Designing a minibinder against a STAS/SEC14 domain-containing protein

The target is a STAS/SEC14 domain-containing protein from Alphaproteobacteria, possibly a single domain of it.

Target sequence: MISVETTSNNSILIITPQGPLERQDFETIGKEFDQAIVSSGKVTGLMIKMKSFPGWENFEAIATHLSFVAGHHRLIERIAVATDNSFLKLVPGLASYFVHPKIQVFDLSETEQAISWLETGVR

The site is largely helical and hydrophobic. One stretch of the target runs from a loop bearing Phe53 and Trp56, past His65, Leu66 and Val69, to the polar His73 and Arg74. Another supplies Phe87, Leu94, Tyr97 and Phe98. The binder has 63 residues in three helices.

Starting binder: MKTVKEHVKEFLEEMKKYAEGRSEKAVEIIEFLEKRVEEGEDDEDTLGTFALHALLAVAHALQ

Computed backbone of the complex, before any changes:
Amino acid sequence: MISVETTSNNSILIITPQGPLERQDFETIGKEFDQAIVSSGKVTGLMIKMKSFPGWENFEAIATHLSFVAGHHRLIERIAVATDNSFLKLVPGLASYFVHPKIQVFDLSETEQAISWLETGVR
Amino acid sequence: MKTVKEHVKEFLEEMKKYAEGRSEKAVEIIEFLEKRVEEGEDDEDTLGTFALHALLAVAHALQ
Repeated sequence: MISVETTSNNSILIITPQGPLERQDFETIGKEFDQAIVSSGKVTGLMIKMKSFPGWENFEAIATHLSFVAGHHRLIERIAVATDNSFLKLVPGLASYFVHPKIQVFDLSETEQAISWLETGVR
Repeated sequence: MKTVKEHVKEFLEEMKKYAEGRSEKAVEIIEFLEKRVEEGEDDEDTLGTFALHALLAVAHALQ
């Protein structure tokens, strides 16, 4: 389960996982992503806010997540991962080797700083 | 020089080795990804996502 919010003027998607990810979660993100592309031509930034990664409900969710990332990662300039989890803080550096967006980690208390970085690329 | 596919295969094997004895679910997820690579996936964007998902599986198991 996820919650998705968008900023109206900056094409930033804010994703808050709330339980194990399901196929329909990626349909929801995809719809919001596509609306942002129609409105402003790109997704400038993606924020993922989570205390921990909740995992996937099943292999269908994994396959859907794979397809979503493969089809969309080049359309995103920056990803902010807001977490206090020590294992999740290591993922962005390694993930950057494999995907297009610039990825940075912020503490959960640093939401405003993360949004500023997503908008400007300056930290 | 190694290809993206070779790098991803090696990364998946390292993640599986780490997950063995720690998380049966993480091993299952990584083996699912390895099977997709064995089935002939050649697209570099798709291959990169396999590495990302192996990282997430391990992170989930250890957090």

All complexes here are modeled, so the structures and binding outcomes are predictions, not measurements. Each variant mutates the parent sequence, meaning the best binder so far, and is compared with it. The parent sequence changes only where stated.

Problem: Say we put F11Y and H53A into the binder. Its Phe11 touches target Phe98, while its His53 lies against target Trp56, His65 and Leu66 and hydrogen-bonds to His65. Is the prediction a gain, a loss, or no real change in binding?

Solution: A loss. The tyrosine still meets target Phe98, but the alanine reaches only Leu66. Losing the histidine's ring and hydrogen bond is the likely cause, though neither mutation is tested alone.

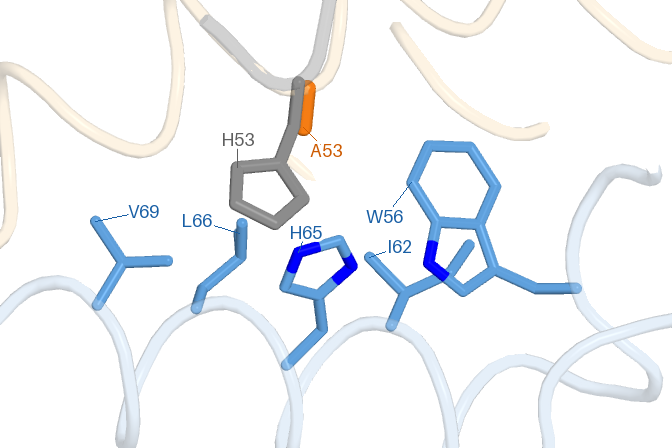
H53A, with the old side chain gray, the new one orange, and target Trp56, Ile62, His65, Leu66 and Val69 blue. The close-ups each come from a single predicted structure, whose polar contacts are dashed; the text goes by what most predictions agree on, which may be fewer bonds.

Problem: Binder Thr49, on helix 3, rests against target Leu66, Val69 and Ala70. How is predicted binding affected by T49Y?

Solution: Very negatively. No reliable bound arrangement emerges, which suggests that a large ring cannot fit where these helices meet.

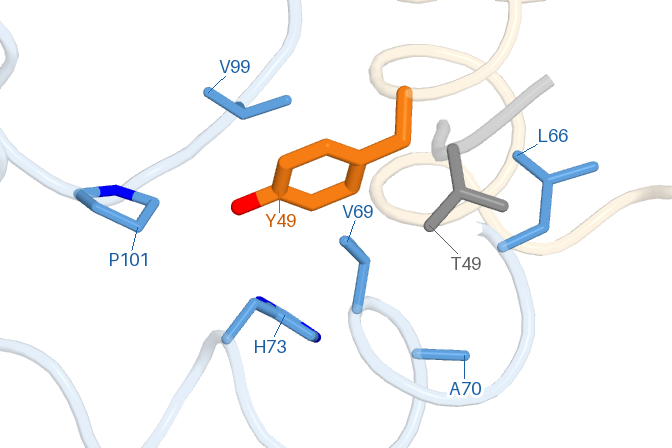
T49Y beside target Leu66, Val69, Ala70 and His73.

Problem: Binder Leu33 contacts target Leu66, binder Arg36 grazes target Ala63 and Leu66, and binder Leu62 meets target Phe87. Are L33F, R36W and L62G together bad news for binding?

Solution: Yes, predicted binding suffers. The phenylalanine adds target Ile62, but the tryptophan only brushes Leu66 and the glycine makes no lasting contact. Binder His53 also trades target Trp56 and its His65 hydrogen bond for Val69 and the Leu66 backbone. Either that shift or the uncovered Phe87 could be responsible.

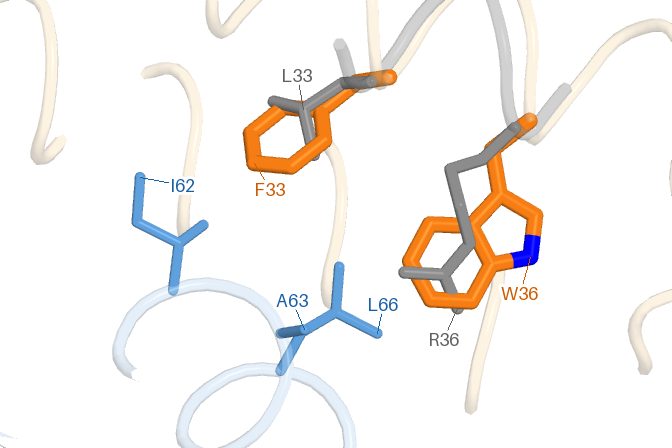
L33F and R36W with target Ile62, Ala63 and Leu66.

Problem: Binder Leu56, on helix 3, sits against target Phe53 and Trp56. Is L56F harmful or helpful to the modeled complex?

Solution: Harmful. The ring keeps both partners, but binder His60 no longer leans on target Phe53. The extra bulk may disturb the fit one helical turn away.

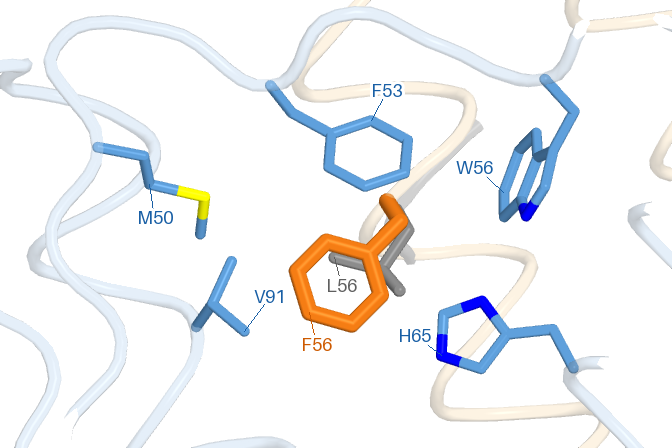
L56F among target Met50, Phe53, Trp56, His65 and Val91.

Problem: Say we instead engineer L56Y, replacing the same leucine beside target Phe53 and Trp56. Should we expect a gain, a loss, or no real change?

Solution: A large predicted loss, with no dependable placement of the binder. The hydroxyl probably worsens the crowding and brings a polar group into greasy surroundings.

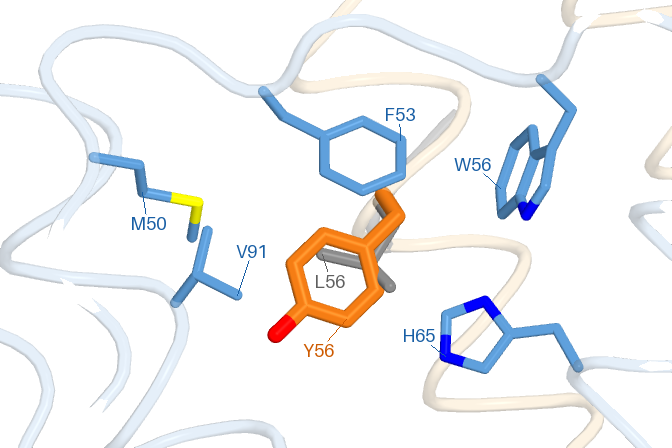
L56Y among target Met50, Phe53, Trp56, His65 and Val91.

Problem: Binder His60, late in helix 3, lies along target Phe53, Pro54 and Gly55 and hydrogen-bonds to the Phe53 backbone. How does H60Q affect predicted binding?

Solution: Positively, and this variant becomes the parent sequence. Glutamine stays against target Phe53 and bonds to the Pro54 backbone instead. Its flexible amide may suit the loop's geometry better than a rigid ring does.

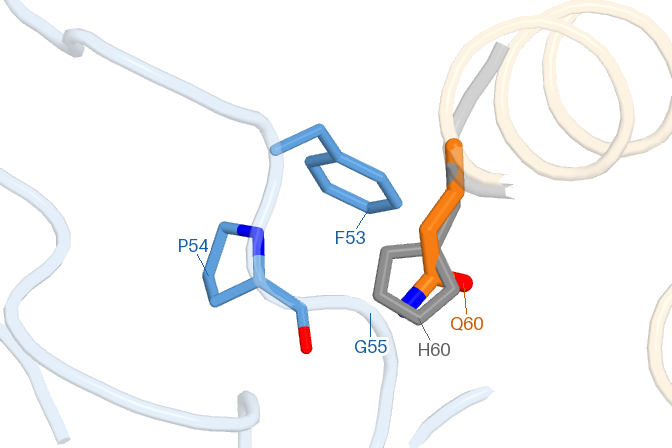
H60Q alongside target Phe53, Pro54 and Gly55.

Problem: Binder Asp45 hydrogen-bonds to target His73 and forms a salt bridge with Arg74. Binder Thr46 skims target Ala70, and binder Lys25 has no regular partner. Do K25M, D45K and T46W spell trouble?

Solution: Yes, predicted binding falls sharply. The lysine touches only target Ala70, the tryptophan spreads over Leu66, Ser67 and Ala70, and the methionine remains uninvolved. Reversing the charge near target Arg74 plausibly costs more than any added packing repays.

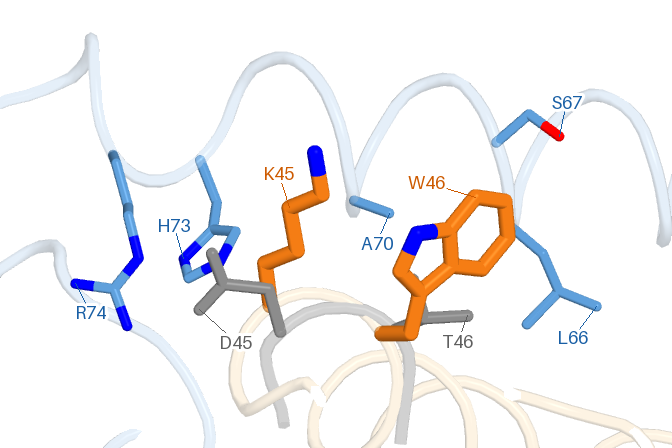
D45K and T46W facing target Leu66, Ser67, Ala70, His73 and Arg74.

Problem: Binder Glu28 lightly brushes target Phe59, and binder Leu52 presses against target Val69. Is E28M with L52H harmful or helpful to the modeled complex?

Solution: Very harmful. The binder's position becomes too uncertain to assign contacts. A polar histidine in a hydrophobic spot is a reasonable suspect, but E28M may contribute.

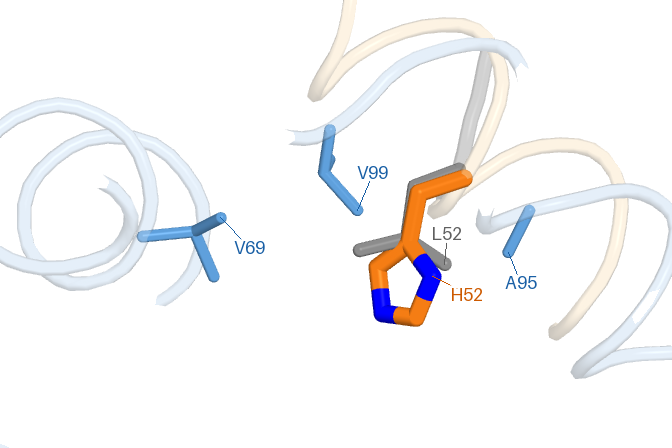
L52H near target Val69, Ala95 and Val99.

Problem: Say we introduce H7E, E14T and T49G. Binder His7 and Glu14, on helix 1, have no consistent target contact, while binder Thr49 touches target Val69 and Ala70. Gain, loss, or no real change in predicted binding?

Solution: A gain, and all three mutations join the parent sequence. The new glutamate lies against target Tyr97 and hydrogen-bonds to it, the new threonine stays unengaged, and the glycine just grazes target Leu66 and Val69. Binder Asp45 now reaches target Ala70, and binder Ile29 reaches target Phe59. The added bond, a closer approach allowed by glycine, or both could explain the result.

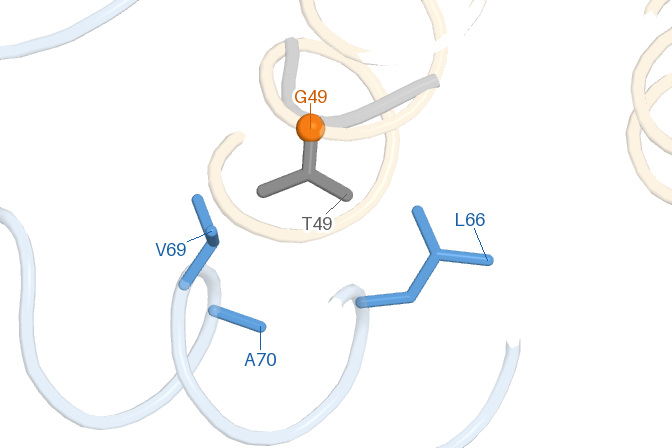
T49G opposite target Leu66, Val69 and Ala70.

Problem: Binder Gln60 and Gln63 both touch target Phe53, and hydrogen-bond to the target backbone at Pro54 and Phe53 respectively. How is predicted binding affected by Q60S with Q63F?

Solution: Negatively. Serine keeps the contact with target Phe53, while phenylalanine moves to target Phe87 and makes a backbone hydrogen bond with Asn85. The original bonds to the loop disappear, and the replacements apparently do not compensate.

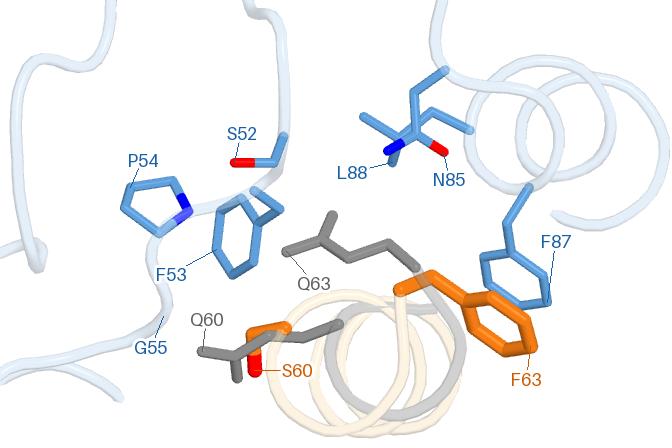
Q63F and Q60S with target Ser52, Phe53, Pro54, Asn85 and Phe87.

Problem: Binder Leu52, midway along helix 3, contacts target Val69. Is L52M bad news for binding?

Solution: Yes, predicted binding suffers greatly. Methionine still touches target Val69, so the contacts do not explain the drop. Leucine's branched shape may matter.

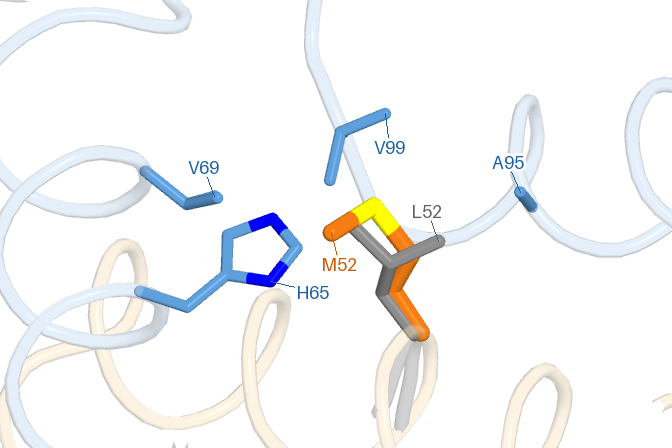
L52M amid target His65, Val69, Ala95 and Val99.

Problem: Binder Gln60 engages target Phe53 and the Pro54 backbone, and binder Leu62 rests on target Phe87. Is Q60E with L62I harmful or helpful to the modeled complex?

Solution: Harmful. Isoleucine retains target Phe87, but glutamate touches only Gly55. A carboxylate cannot donate a hydrogen bond to a backbone carbonyl as an amide can, which may account for the decline.

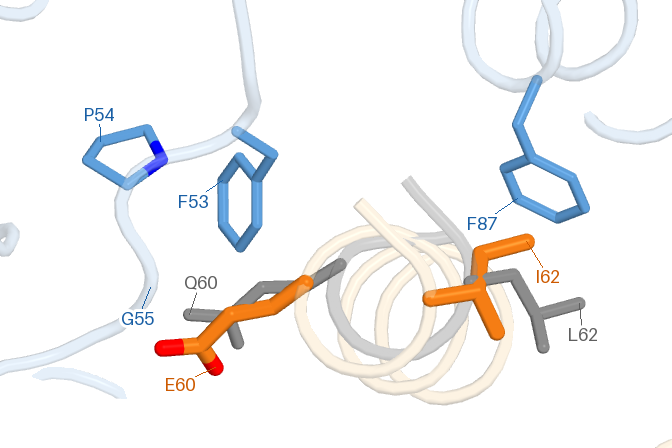
Q60E and L62I with target Phe53, Pro54, Gly55 and Phe87.

Problem: Say we make E7A, D45Y and A51K. Binder Glu7 bonds to target Tyr97, binder Asp45 engages target Ala70, His73 and Arg74, and binder Ala51 sits against target Phe98. Is a gain, a loss, or no real change predicted?

Solution: A large loss. Alanine gives up target Tyr97, and tyrosine touches His73 and Arg74 without the hydrogen bond or salt bridge. Lysine meets target Phe98, but binder Val8 loses it. Missing polar bonds and crowding may both contribute.

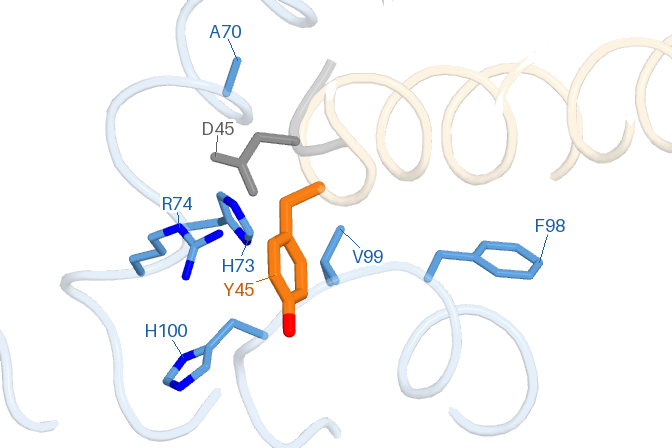
D45Y near target Ala70, His73, Arg74 and Phe98.

Problem: Binder His53 nestles among target Trp56, His65 and Leu66, hydrogen-bonding to His65. How does H53W affect predicted binding?

Solution: Very negatively, leaving no trustworthy model of the complex. Tryptophan is probably too large. Together with the earlier alanine variant, this suggests a need for histidine's moderate size and polarity.

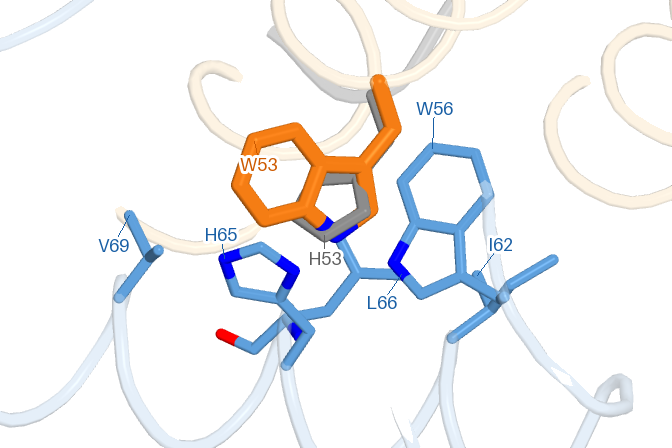
H53W among target Trp56, Ile62, His65, Leu66 and Val69.

Problem: Binder Ala51 touches target Phe98, and binder Leu62 touches target Phe87. Are A51L and L62K bad news for binding?

Solution: Yes, predicted binding drops steeply. Both new side chains keep those partners, yet binder Glu7 and Val8 part from target Tyr97 and Phe98. The larger leucine may wedge helix 1 away, and a charged lysine may suit target Phe87 poorly.

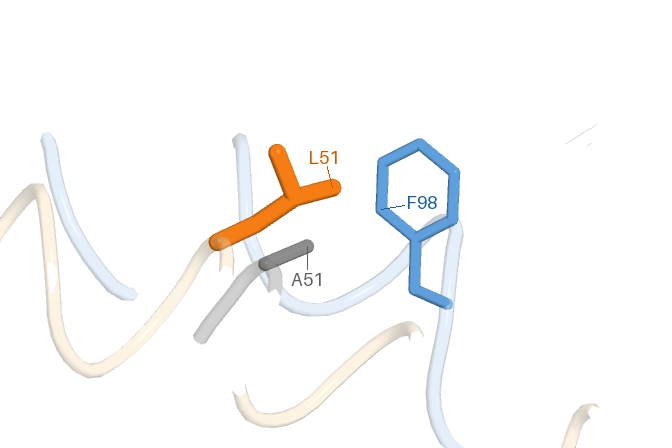
A51L next to target Phe98.

Problem: Binder Thr46 grazes target Ala70, binder Leu52 contacts target Val69, and binder Gln63 touches target Ser52 and Phe53, bonding to the latter's backbone. Are T46Y, L52T and Q63L harmful or helpful to the modeled complex?

Solution: Very harmful. Tyrosine gains a hydrogen bond to target Ser67, but threonine exchanges Val69 for Ala95 and leucine keeps only Ser52. Binder Gln60 also slips off target Phe53. These losses probably outweigh the new bond.

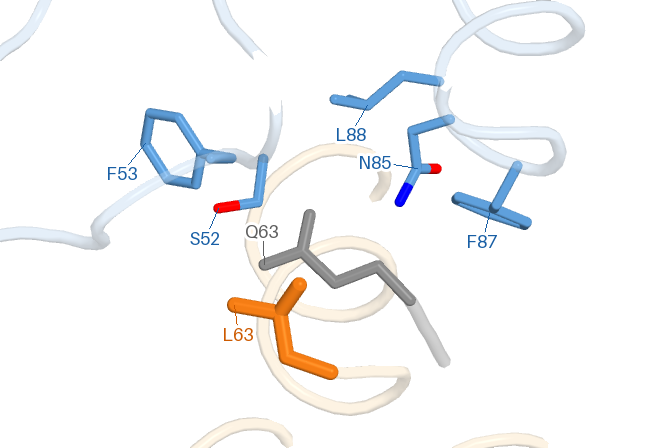
Q63L with target Ser52, Phe53, Asn85, Phe87 and Leu88.

Problem: Say we engineer F50I and L62F into helix 3, where binder Phe50 meets target Leu66 and binder Leu62 meets target Phe87. Gain, loss, or no real change in predicted binding?

Solution: A gain, and both mutations enter the parent sequence. Each keeps its partner. Around target Leu66, binder Thr46 gains contact and binder His53 adds a hydrogen bond to its backbone, while binder Leu33 loses touch. The smaller isoleucine may let the helix settle, and the new ring may pair well with target Phe87, but their shares cannot be separated.

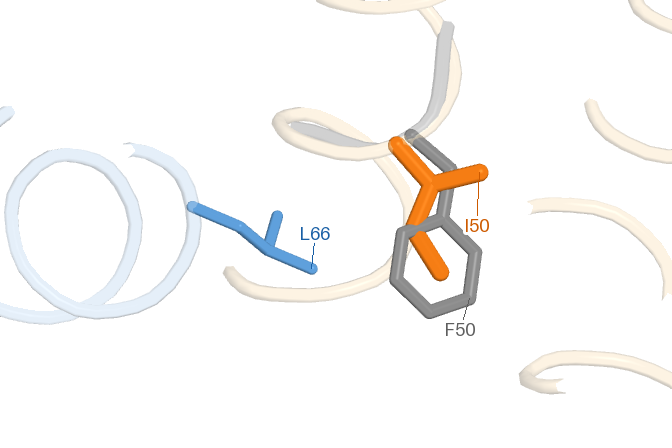
F50I next to target Leu66.

Problem: Binder Phe62 now lies against target Phe87. How is predicted binding affected by F62H?

Solution: It isn't, really, and the parent sequence keeps phenylalanine. Histidine holds the same contact, suggesting that either flat ring serves here.

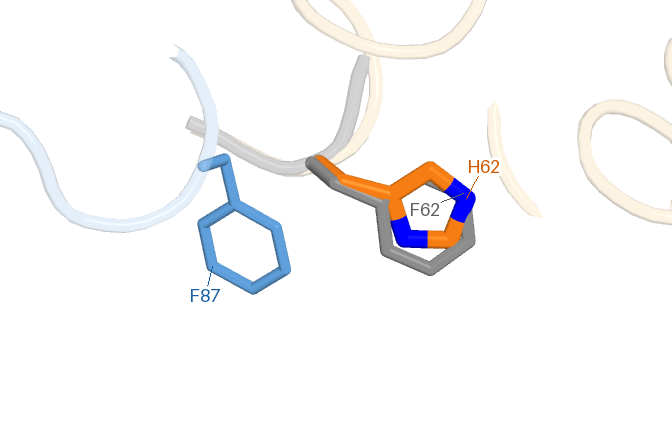
F62H next to target Phe87.

Problem: Binder Phe11 and Ala51 both touch target Phe98, while binder Asp45 engages target Ala70, His73 and Arg74. Do F11T, D45E and A51T mean trouble for binding?

Solution: Yes, predicted binding is far weaker. Glutamate preserves the hydrogen bond and salt bridge, though with less packing. Binder Thr51 still meets target Phe98, but binder Thr11 and Val8 do not, and binder Glu7 leaves target Tyr97. The release of helix 1 seems the likeliest cause.

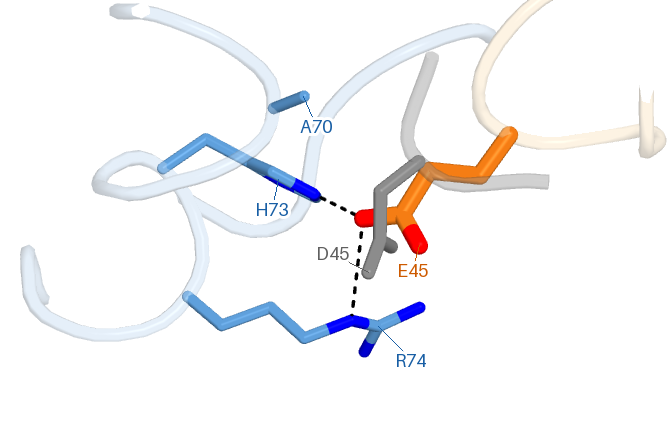
D45E facing target Ala70, His73 and Arg74.

The best design overall carries H7E, E14T, T49G, F50I, H60Q and L62F. It is predicted to bind far better than the starting binder, and its interface is modeled with confidence.

Final binder: MKTVKEEVKEFLETMKKYAEGRSEKAVEIIEFLEKRVEEGEDDEDTLGGIALHALLAVAQAFQ

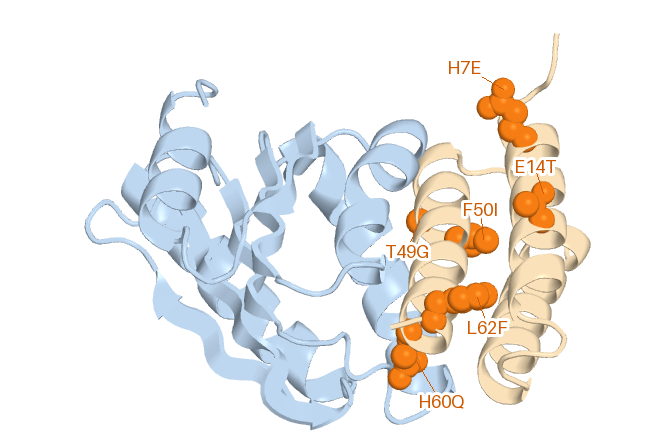
The whole final complex, with the target pale blue, the binder pale orange, and side chains that differ from the start as orange spheres.

The predictions favor a binder whose third helix carries the interface with a snug fit. At its center they favor binder Leu52 against target Val69, binder His53 bonded to target His65, and binder Leu56 against target Phe53 and Trp56. Even methionine at binder position 52 or phenylalanine at 56 fares worse. Small residues appear best at binder positions 49 and 51: glycine at 49 belongs to an improved variant, and every variant that enlarges Ala51, always alongside other mutations, loses helix 1 contacts.

Toward the ends of helix 3, the predictions favor binder Asp45 facing target His73 and Arg74, and binder Gln60 and Gln63 bonding to the target's loop backbone. They also favor binder Ile50 by target Leu66 combined with a ring at binder position 62 by target Phe87. On the flanks, binder Glu7, Val8 and Phe11 hold target Tyr97 and Phe98, while binder Ile29, Phe32 and Leu55 supply hydrophobic contacts that no variant tests directly.

The predictions argue against tyrosine at binder positions 49 or 56 and tryptophan at 53. Less directly, since the mutations come in groups, they argue against a positive charge at binder position 45, a negative one at 60, and added bulk bought at the cost of existing polar bonds.